Q: A phenylalanine sits on a loop at this site, with glutamates and small hydrophobic side chains nearby. It belongs to the target, the [ribosomal protein bS18]-alanine N-acetyltransferase from Moraxella.

The target sequence, possibly a single domain, is: MLADVSFSDVLAQISELERILQADDAWDSAAIGDVLSQFGAGVLWLAQDDVVMGYCIYSVVFEVAEVLRIGTHPDFQRQGVAVRLLDELFALCGASDECESVLLEVRADNAPAIALYERVGFGQIDVRKNYYRNANGASGTDALIMQRSLG

The starting minibinder is: HNKAGVERLMEELLERMERHFFKLADIVRAKGFDELGYEHIKHAMDRNYIHNKSKIQELGRDLPPEELEAIIERFARRVEELFDRVIARARAQ

Predicted starting complex, target first:
């Protein structure tokens, strides 16, 4: 049963988690609201006792769903929260005859995330060289485009 | 076989998607969508191109050329139908 947390409280918790998990790249509440107002956008979350354990912000346009953000509260990490969120996204998209795959983009140097994505069925299908800027003006790192088919 | 043929058909698919993008952009601006909404749709079209390219390359590996062309044309028509639905939803808002 979903806890008695309002949607506005969920968004505030997601904004705080963004600050903790994404630092300089964090989406604040206004940015999250702007994203969720876009065509096809949505958010999934898991909560326990009014605490958001994790969230997934996504979009579905045409035959593709994309994970735009996924994060897990530090106190709930390594407990399968991200896998549960991704499985829910797969189910949501699989129920639609129109959605055929889920895509995401990840830093090439984020080995833990890549391993998680591979475990749930993603594979690399493209790369964008020097896409992410590194701190202190160091050369950029590649972005991997990964895909899981829903068929 | 068919690497040059697949690339040609991918270019045709991209051109069709671009034409639908221009239609959607006009509707978005007429409905008061902001520049963030415009960039959101542009990004989503890029992801759809990547998806369709990967799908056609995977499906076309072992098929006769005539069947490959039929599959590519069917995918192109389906993408155009989905664009028409997106445009219709944007016009209704």
């Amino acid at each position: 049963m979903l806890a008695d947390v309002s949607f506005s409280d969920v968004l505030a918790q997601i904004s705080e988690l963004e600050r903790i998990l994404q630092a300089d790249d964090a989406w604040d509440s206004a940015a999250i609201g702007d994203v969720l107002s876009q065509f096809g956008a949505g958010v999934l979350w898991l909560a326990q006792d009014d605490v958001v354990m994790g969230y997934c912000i996504y979009s579905v346009v045409f035959e593709v769903a994309e994970v735009l953000r996924i994060g897990t509260h530090p106190d709930f990490q390594r407990q399968g929260v991200a896998v549960r969120l991704l499985d829910e996204l797969f189910a949501l998209c699989g129920a639609s005859d129109e959605c055929e795959s889920v895509l995401l983009e990840v830093r090439a140097d984020n080995a833990p995330a890549i391993a998680l994505y591979e475990r749930v069925g993603f594979g690399q299908i493209d790369v964008r060289k020097n896409y992410y800027r590194n701190a202190n003006g160091a050369s950029g790192t590649d972005a991997l485009i990964m895909q899981r088919s829903l068929g | 076989h068919n690497k040059a043929g697949v690339e040609r058909l991918m270019e045709e698919l991209l051109e069709r998607m671009e034409r639908h993008f221009f239609k959607l952009a006009d509707i978005v601006r007429a409905k008061g969508f902001d520049e963030l909404g415009y960039e959101h749709i542009k990004h989503a079209m890029d992801r759809n191109y990547i998806h369709n390219k990967s799908k056609i390359q995977e499906l076309g590996r072992d098929l006769p050329p005539e069947e490959l062309e039929a599959i590519i044309e069917r995918f192109a028509r389906r993408v155009e139908e989905l664009f028409d639905r997106v445009i219709a939803r944007a016009r209704a808002q």

What kind of evidence is there?

A: All structures and outcomes here are computed predictions, untested by experiment. Each variant makes swaps in the incumbent, the best binder so far, and is compared with it.

Q: Binder Gly37 grazes target Gln38, binder Ile41 has no steady contact, and binder Arg78 forms a salt bridge with target Glu63. Does swapping glycine 37 to serine, isoleucine 41 to glutamate and arginine 78 to tyrosine weaken binding?

A: Yes, greatly, the predictions say. No reliable bound arrangement emerges. Removing a positive charge and adding a negative one may suit this acidic site poorly, but no swap is isolated.

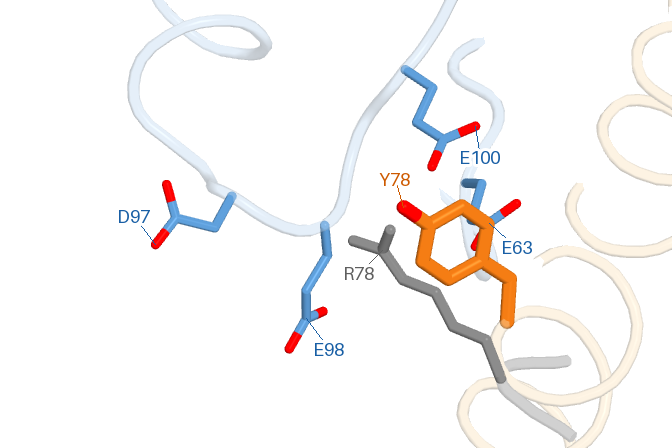
Arginine 78 to tyrosine, overlaid on the earlier pose, with the old side chain gray, the new orange, and target Glu63, Asp97, Glu98 and Glu100 blue. Here and below, any dashes link polar atoms that lie close in one sampled model; the discussion ignores those that don't recur across predictions.

Q: Binder Phe22, Pro65 and Phe75 make no steady target contact. How does swapping phenylalanine 22 to leucine, proline 65 to glutamate and phenylalanine 75 to leucine alter recognition?

A: Predicted recognition improves greatly, and this becomes the incumbent. The new residues also lack steady contacts, but binder Phe21 now meets target Phe62, and binder Leu24 meets target Phe39 and Phe62. The swaps may jointly help the first helix settle against those rings.

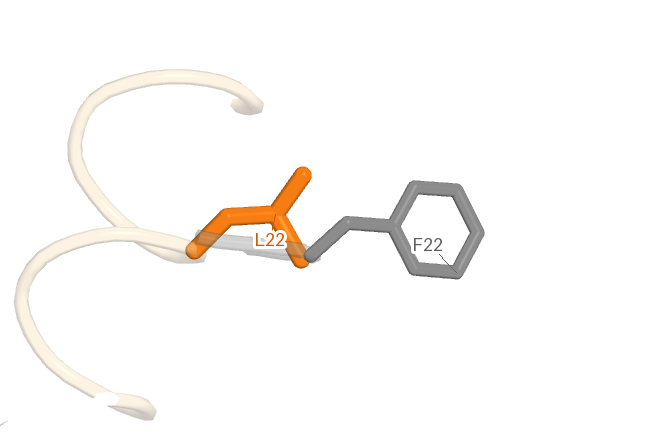
Phenylalanine 22 to leucine, with no target residue close enough to draw.

Q: Binder His43 hydrogen-bonds to target Glu66, while binder Arg47 bridges target Glu66 and Glu105 and lies against Leu103. Would you expect histidine 43 to tyrosine with arginine 47 to lysine to destabilise the complex?

A: Yes, severe destabilisation is predicted. Lysine keeps both salt bridges, while tyrosine rests on target Glu105 without the hydrogen bond. That lost bond or arginine's broader bonding group could matter.

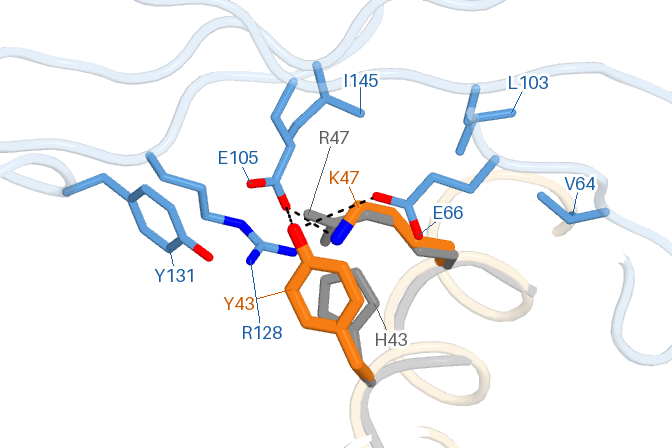
Histidine 43 to tyrosine and arginine 47 to lysine, near target Glu66, Leu103 and Glu105.

Q: Binder Arg47 holds those two glutamates, and binder Leu82 touches target Glu98. After arginine 47 to isoleucine and leucine 82 to asparagine, is binding more or less avid?

A: Far less avid, in the model. Isoleucine touches target Val64, Glu66 and Leu103 but cannot form salt bridges, a likely cost. Asparagine meets target Phe62, and binder Leu24 loses both aromatic partners.

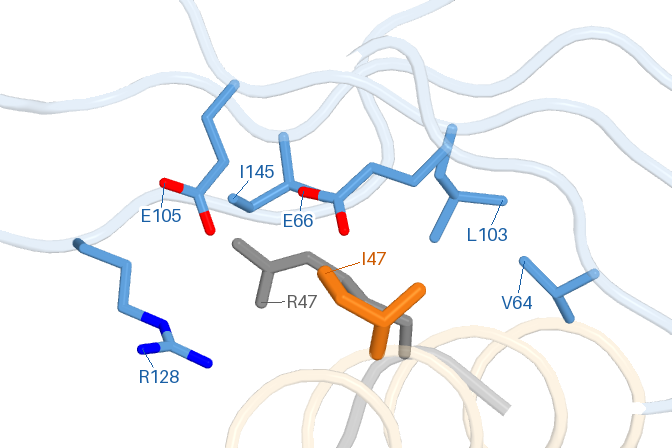
Arginine 47 to isoleucine, near target Val64, Glu66, Leu103 and Glu105.

Q: Binder Glu18 has no steady contact, binder His43 bonds to target Glu66, and binder Asn48 to the backbone of target Val61 and Glu63. Tell me if swapping glutamate 18 to aspartate, histidine 43 to arginine and asparagine 48 to glutamine compromises binding.

A: Yes, predicted binding is compromised. Arginine gains salt bridges to target Glu66 and Glu105, but glutamine drops the Val61 bond, and binder Phe21 and Leu24 lose their aromatic contacts. Extra charge pairs apparently don't compensate.

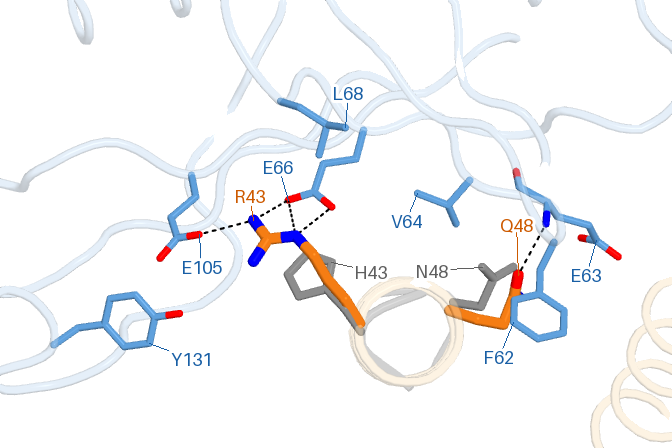
Histidine 43 to arginine and asparagine 48 to glutamine, near target Phe62, Glu63, Glu66 and Glu105.

Q: Binder Ile50 rests against target Ile125. Briefly: isoleucine 50 to glutamate and binding?

A: Predicted to impair it badly, leaving no dependable docking. This lone swap probably trades hydrophobic contact for an unwelcome charge near target Asp126.

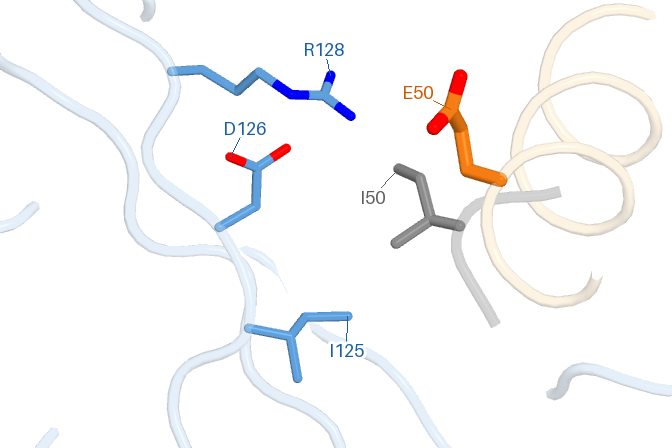
Isoleucine 50 to glutamate, near target Ile125, Asp126 and Arg128.

Q: Binder Arg47 pairs with target Glu66 and Glu105, and binder Arg89 with target Glu98. Does arginine 47 to tyrosine with arginine 89 to tryptophan weaken binding?

A: Yes, modelled binding falls sharply. Tyrosine hydrogen-bonds to target Glu105, and tryptophan touches target Gln38 and Phe39. The arginines' salt bridges vanish, as do the aromatic contacts of binder Phe21 and Leu24; either loss could contribute.

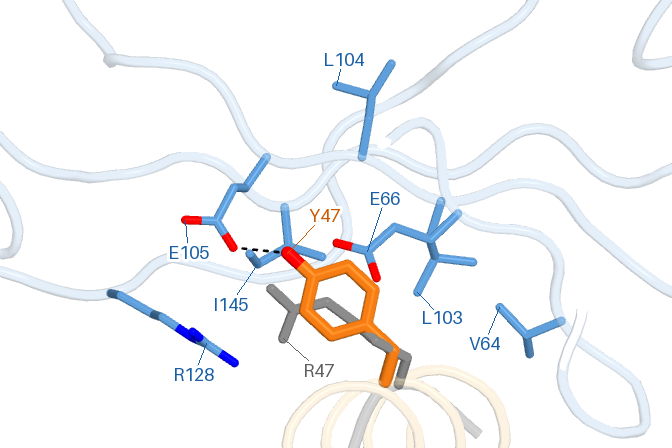
Arginine 47 to tyrosine, near target Glu66, Leu103 and Glu105.

Q: Binder Phe21 touches target Phe62, and binder Ala44 touches target Val61. How does phenylalanine 21 to aspartate with alanine 44 to glutamine alter recognition?

A: Predicted recognition improves, and both swaps enter the incumbent. Aspartate has no steady contact, while glutamine stays on target Val61. The binder shifts, losing some contacts, but its Arg16 gains salt bridges to target Glu63 and Glu100, which may explain the gain.

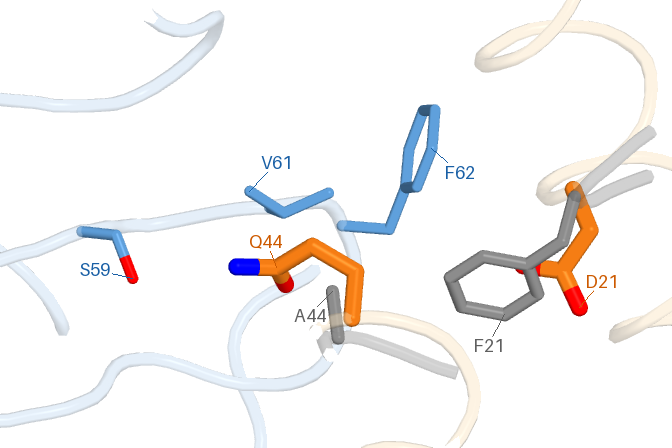
Phenylalanine 21 to aspartate and alanine 44 to glutamine, with target Ser59, Val61 and Phe62.

Q: Binder His51 hydrogen-bonds to target Glu100 and Ser101, and binder Lys55 pairs with that glutamate. Would you expect histidine 51 to tyrosine with lysine 55 to histidine to destabilise the complex?

A: No, computed stability stays about the same, so the incumbent remains. The salt bridge goes, but tyrosine keeps the bond to target Glu100 and spreads across Glu63, Val64, Ser101 and Leu103, perhaps compensating.

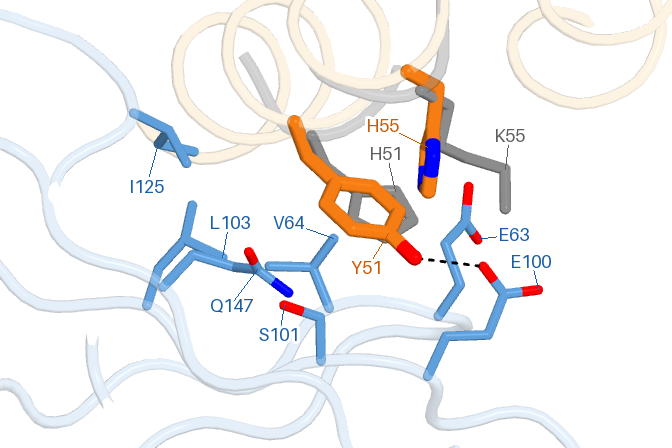
Histidine 51 to tyrosine and lysine 55 to histidine, near target Val64, Glu100 and Ser101.

Q: Binder Leu36 touches target Asp34, and binder Gln44 target Val61. After leucine 36 to tyrosine and glutamine 44 to glycine, is binding more or less avid?

A: Less avid, the predictions suggest. Tyrosine reaches target Asp34 and Gln38, but glycine hardly meets Val61. Glycine may also loosen the helix, though its effect isn't isolated.

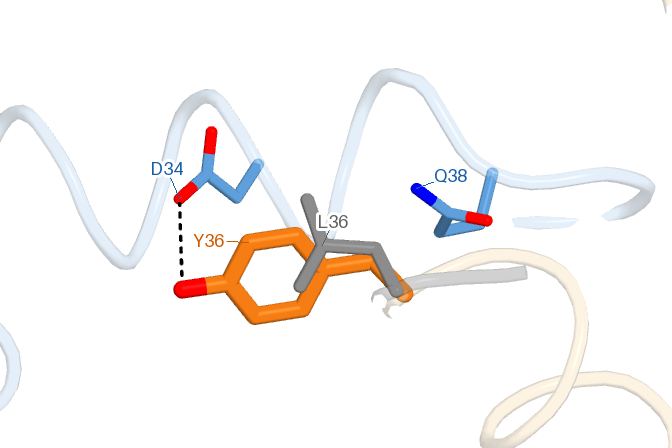
Leucine 36 to tyrosine, near target Asp34 and Gln38.

Q: Binder His20 touches target Phe62 and hydrogen-bonds to Glu63; binder Asp46 pairs with target Arg128. Tell me if histidine 20 to phenylalanine with aspartate 46 to serine compromises binding.

A: Yes, predicted binding suffers heavily. Phenylalanine still meets target Phe62 but cannot hydrogen-bond, and serine scarcely reaches target Arg128. Either lost polar link could be responsible.

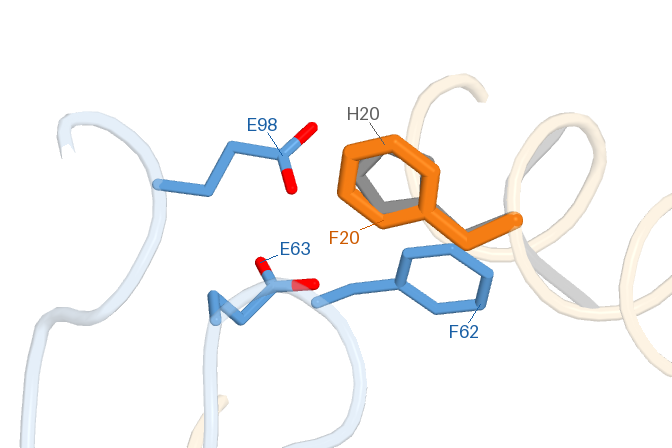
Histidine 20 to phenylalanine, near target Phe62, Glu63 and Glu98.

Q: Binder His20 and His43 bond to target Glu63 and Glu66 respectively, and binder His40 lies against target Gln38 and Phe39. Briefly: histidine 20 to asparagine, histidine 40 to isoleucine, histidine 43 to arginine, and binding?

A: Together they impair it, in the model. Asparagine preserves histidine's contacts, but isoleucine loses target Phe39 and arginine only brushes target Glu66 and Leu68, making those two swaps likelier causes.

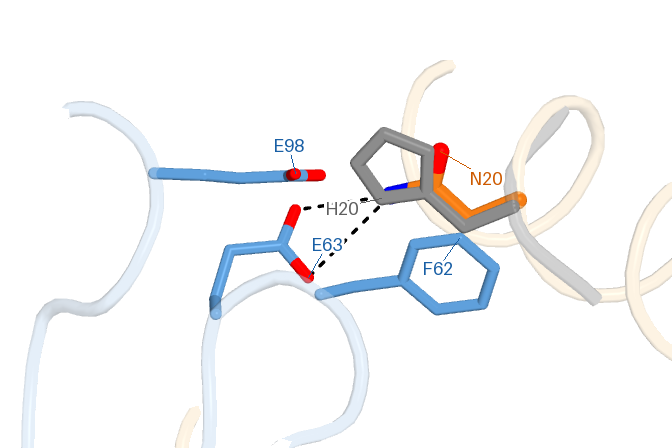
Histidine 20 to asparagine, near target Phe62, Glu63 and Glu98.

Q: Binder Lys23 touches target Phe62, binder Gln44 target Val61, and binder Phe83 has no steady partner. Does swapping lysine 23 to glutamate, glutamine 44 to alanine and phenylalanine 83 to valine weaken binding?

A: No, predicted binding looks unaffected, and the incumbent stays. Alanine still touches target Val61. The new glutamate sits near like-charged target Glu98 and binder His20 loses its bond, but added contacts with target Phe39 and Phe62 may offset this.

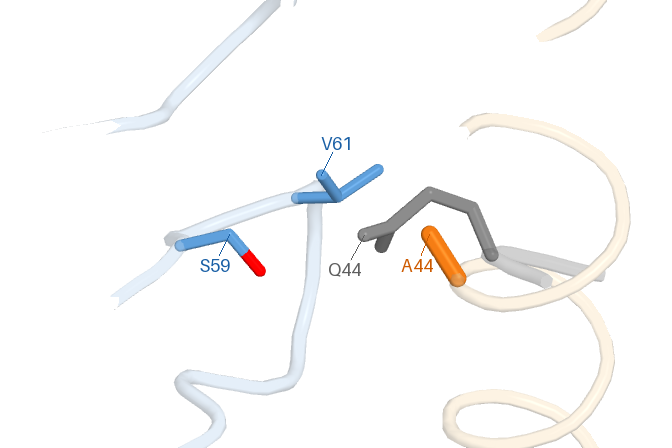
Glutamine 44 to alanine, near target Ser59 and Val61.

Q: Binder Leu36 leans on target Asp34. How does leucine 36 to asparagine alter recognition?

A: Modelled recognition is essentially unchanged, and the swap isn't kept. Asparagine makes no steady contact, so leucine's probably contributes little.

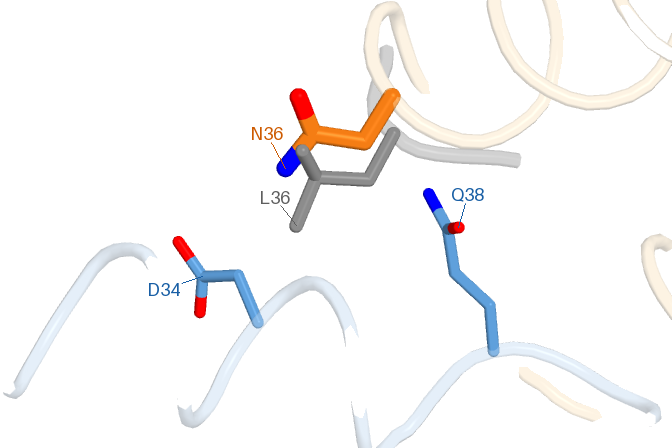
Leucine 36 to asparagine, near target Asp34 and Gln38.

Q: Binder Asp21 lacks a steady target contact. Would you expect aspartate 21 to phenylalanine to destabilise the complex?

A: No, it is predicted to stabilise it, giving a new incumbent. The restored ring and binder Leu24 meet target Phe62, and binder His40 regains its bond to the backbone of target Phe39. Hydrophobic contact likely helps, suggesting the earlier pair of swaps succeeded despite the aspartate.

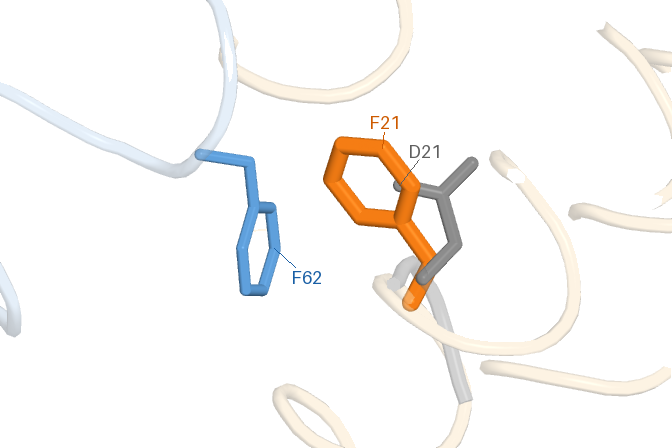
Aspartate 21 to phenylalanine, beside target Phe62.

Q: Binder His40 contacts target Gln38 and Phe39, binder Gln44 target Val61, and binder Ile50 target Ile125 and Ile145. After histidine 40 to asparagine, glutamine 44 to aspartate and isoleucine 50 to valine, is binding more or less avid?

A: Apparently neither; predicted binding is similar, and the incumbent stands. Asparagine hydrogen-bonds to target Gln38, aspartate stays on Val61, and valine retains both isoleucine partners, which probably preserves the fit.

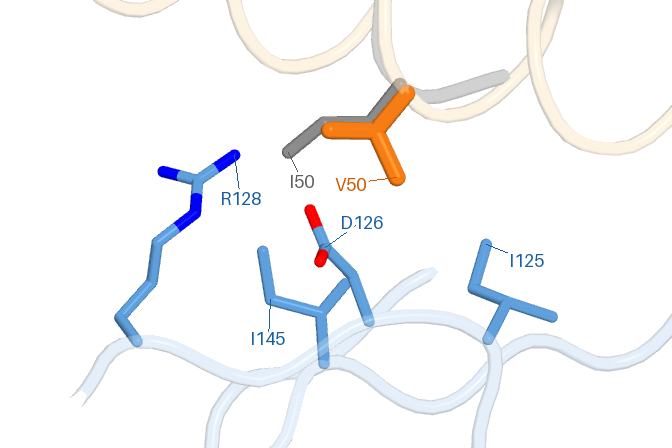
Isoleucine 50 to valine, near target Ile125 and Ile145.

Q: Which design comes out best overall?

A: The one carrying phenylalanine 22 to leucine, alanine 44 to glutamine, proline 65 to glutamate and phenylalanine 75 to leucine. It is predicted to bind far better than the start, with a confidently modelled interface.

Its sequence is: HNKAGVERLMEELLERMERHFLKLADIVRAKGFDELGYEHIKHQMDRNYIHNKSKIQELGRDLPEEELEAIIERLARRVEELFDRVIARARAQ

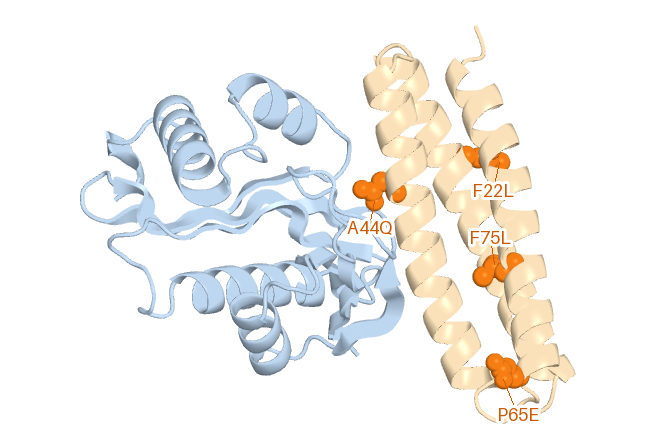
The final complex, with the target pale blue, the binder pale orange and side chains that differ from the start as orange spheres.

Q: What does this target want from a binder?

A: On the binder's second helix, the predictions favor a hydrophobic residue at 50, isoleucine or perhaps valine, against target Ile125 and Ile145. They also favor binder Arg47 between target Glu66 and Glu105, binder His43 bonding to target Glu66, and binder Asp46 opposite target Arg128, although that evidence comes from combined swaps.

On the first helix, they favor Phe21 and Leu24 against the target's loop phenylalanines, with Arg16 and a hydrogen-bond donor at 20 facing target Glu63. Swaps away from the interface may help seat this helix.

Binder positions 36, 51 and 55 look more forgiving, as does 44, except possibly for glycine. The predictions argue against a negative charge at 21 or 50, and against combinations that replace the binder's Arg47, His43 or Asp46.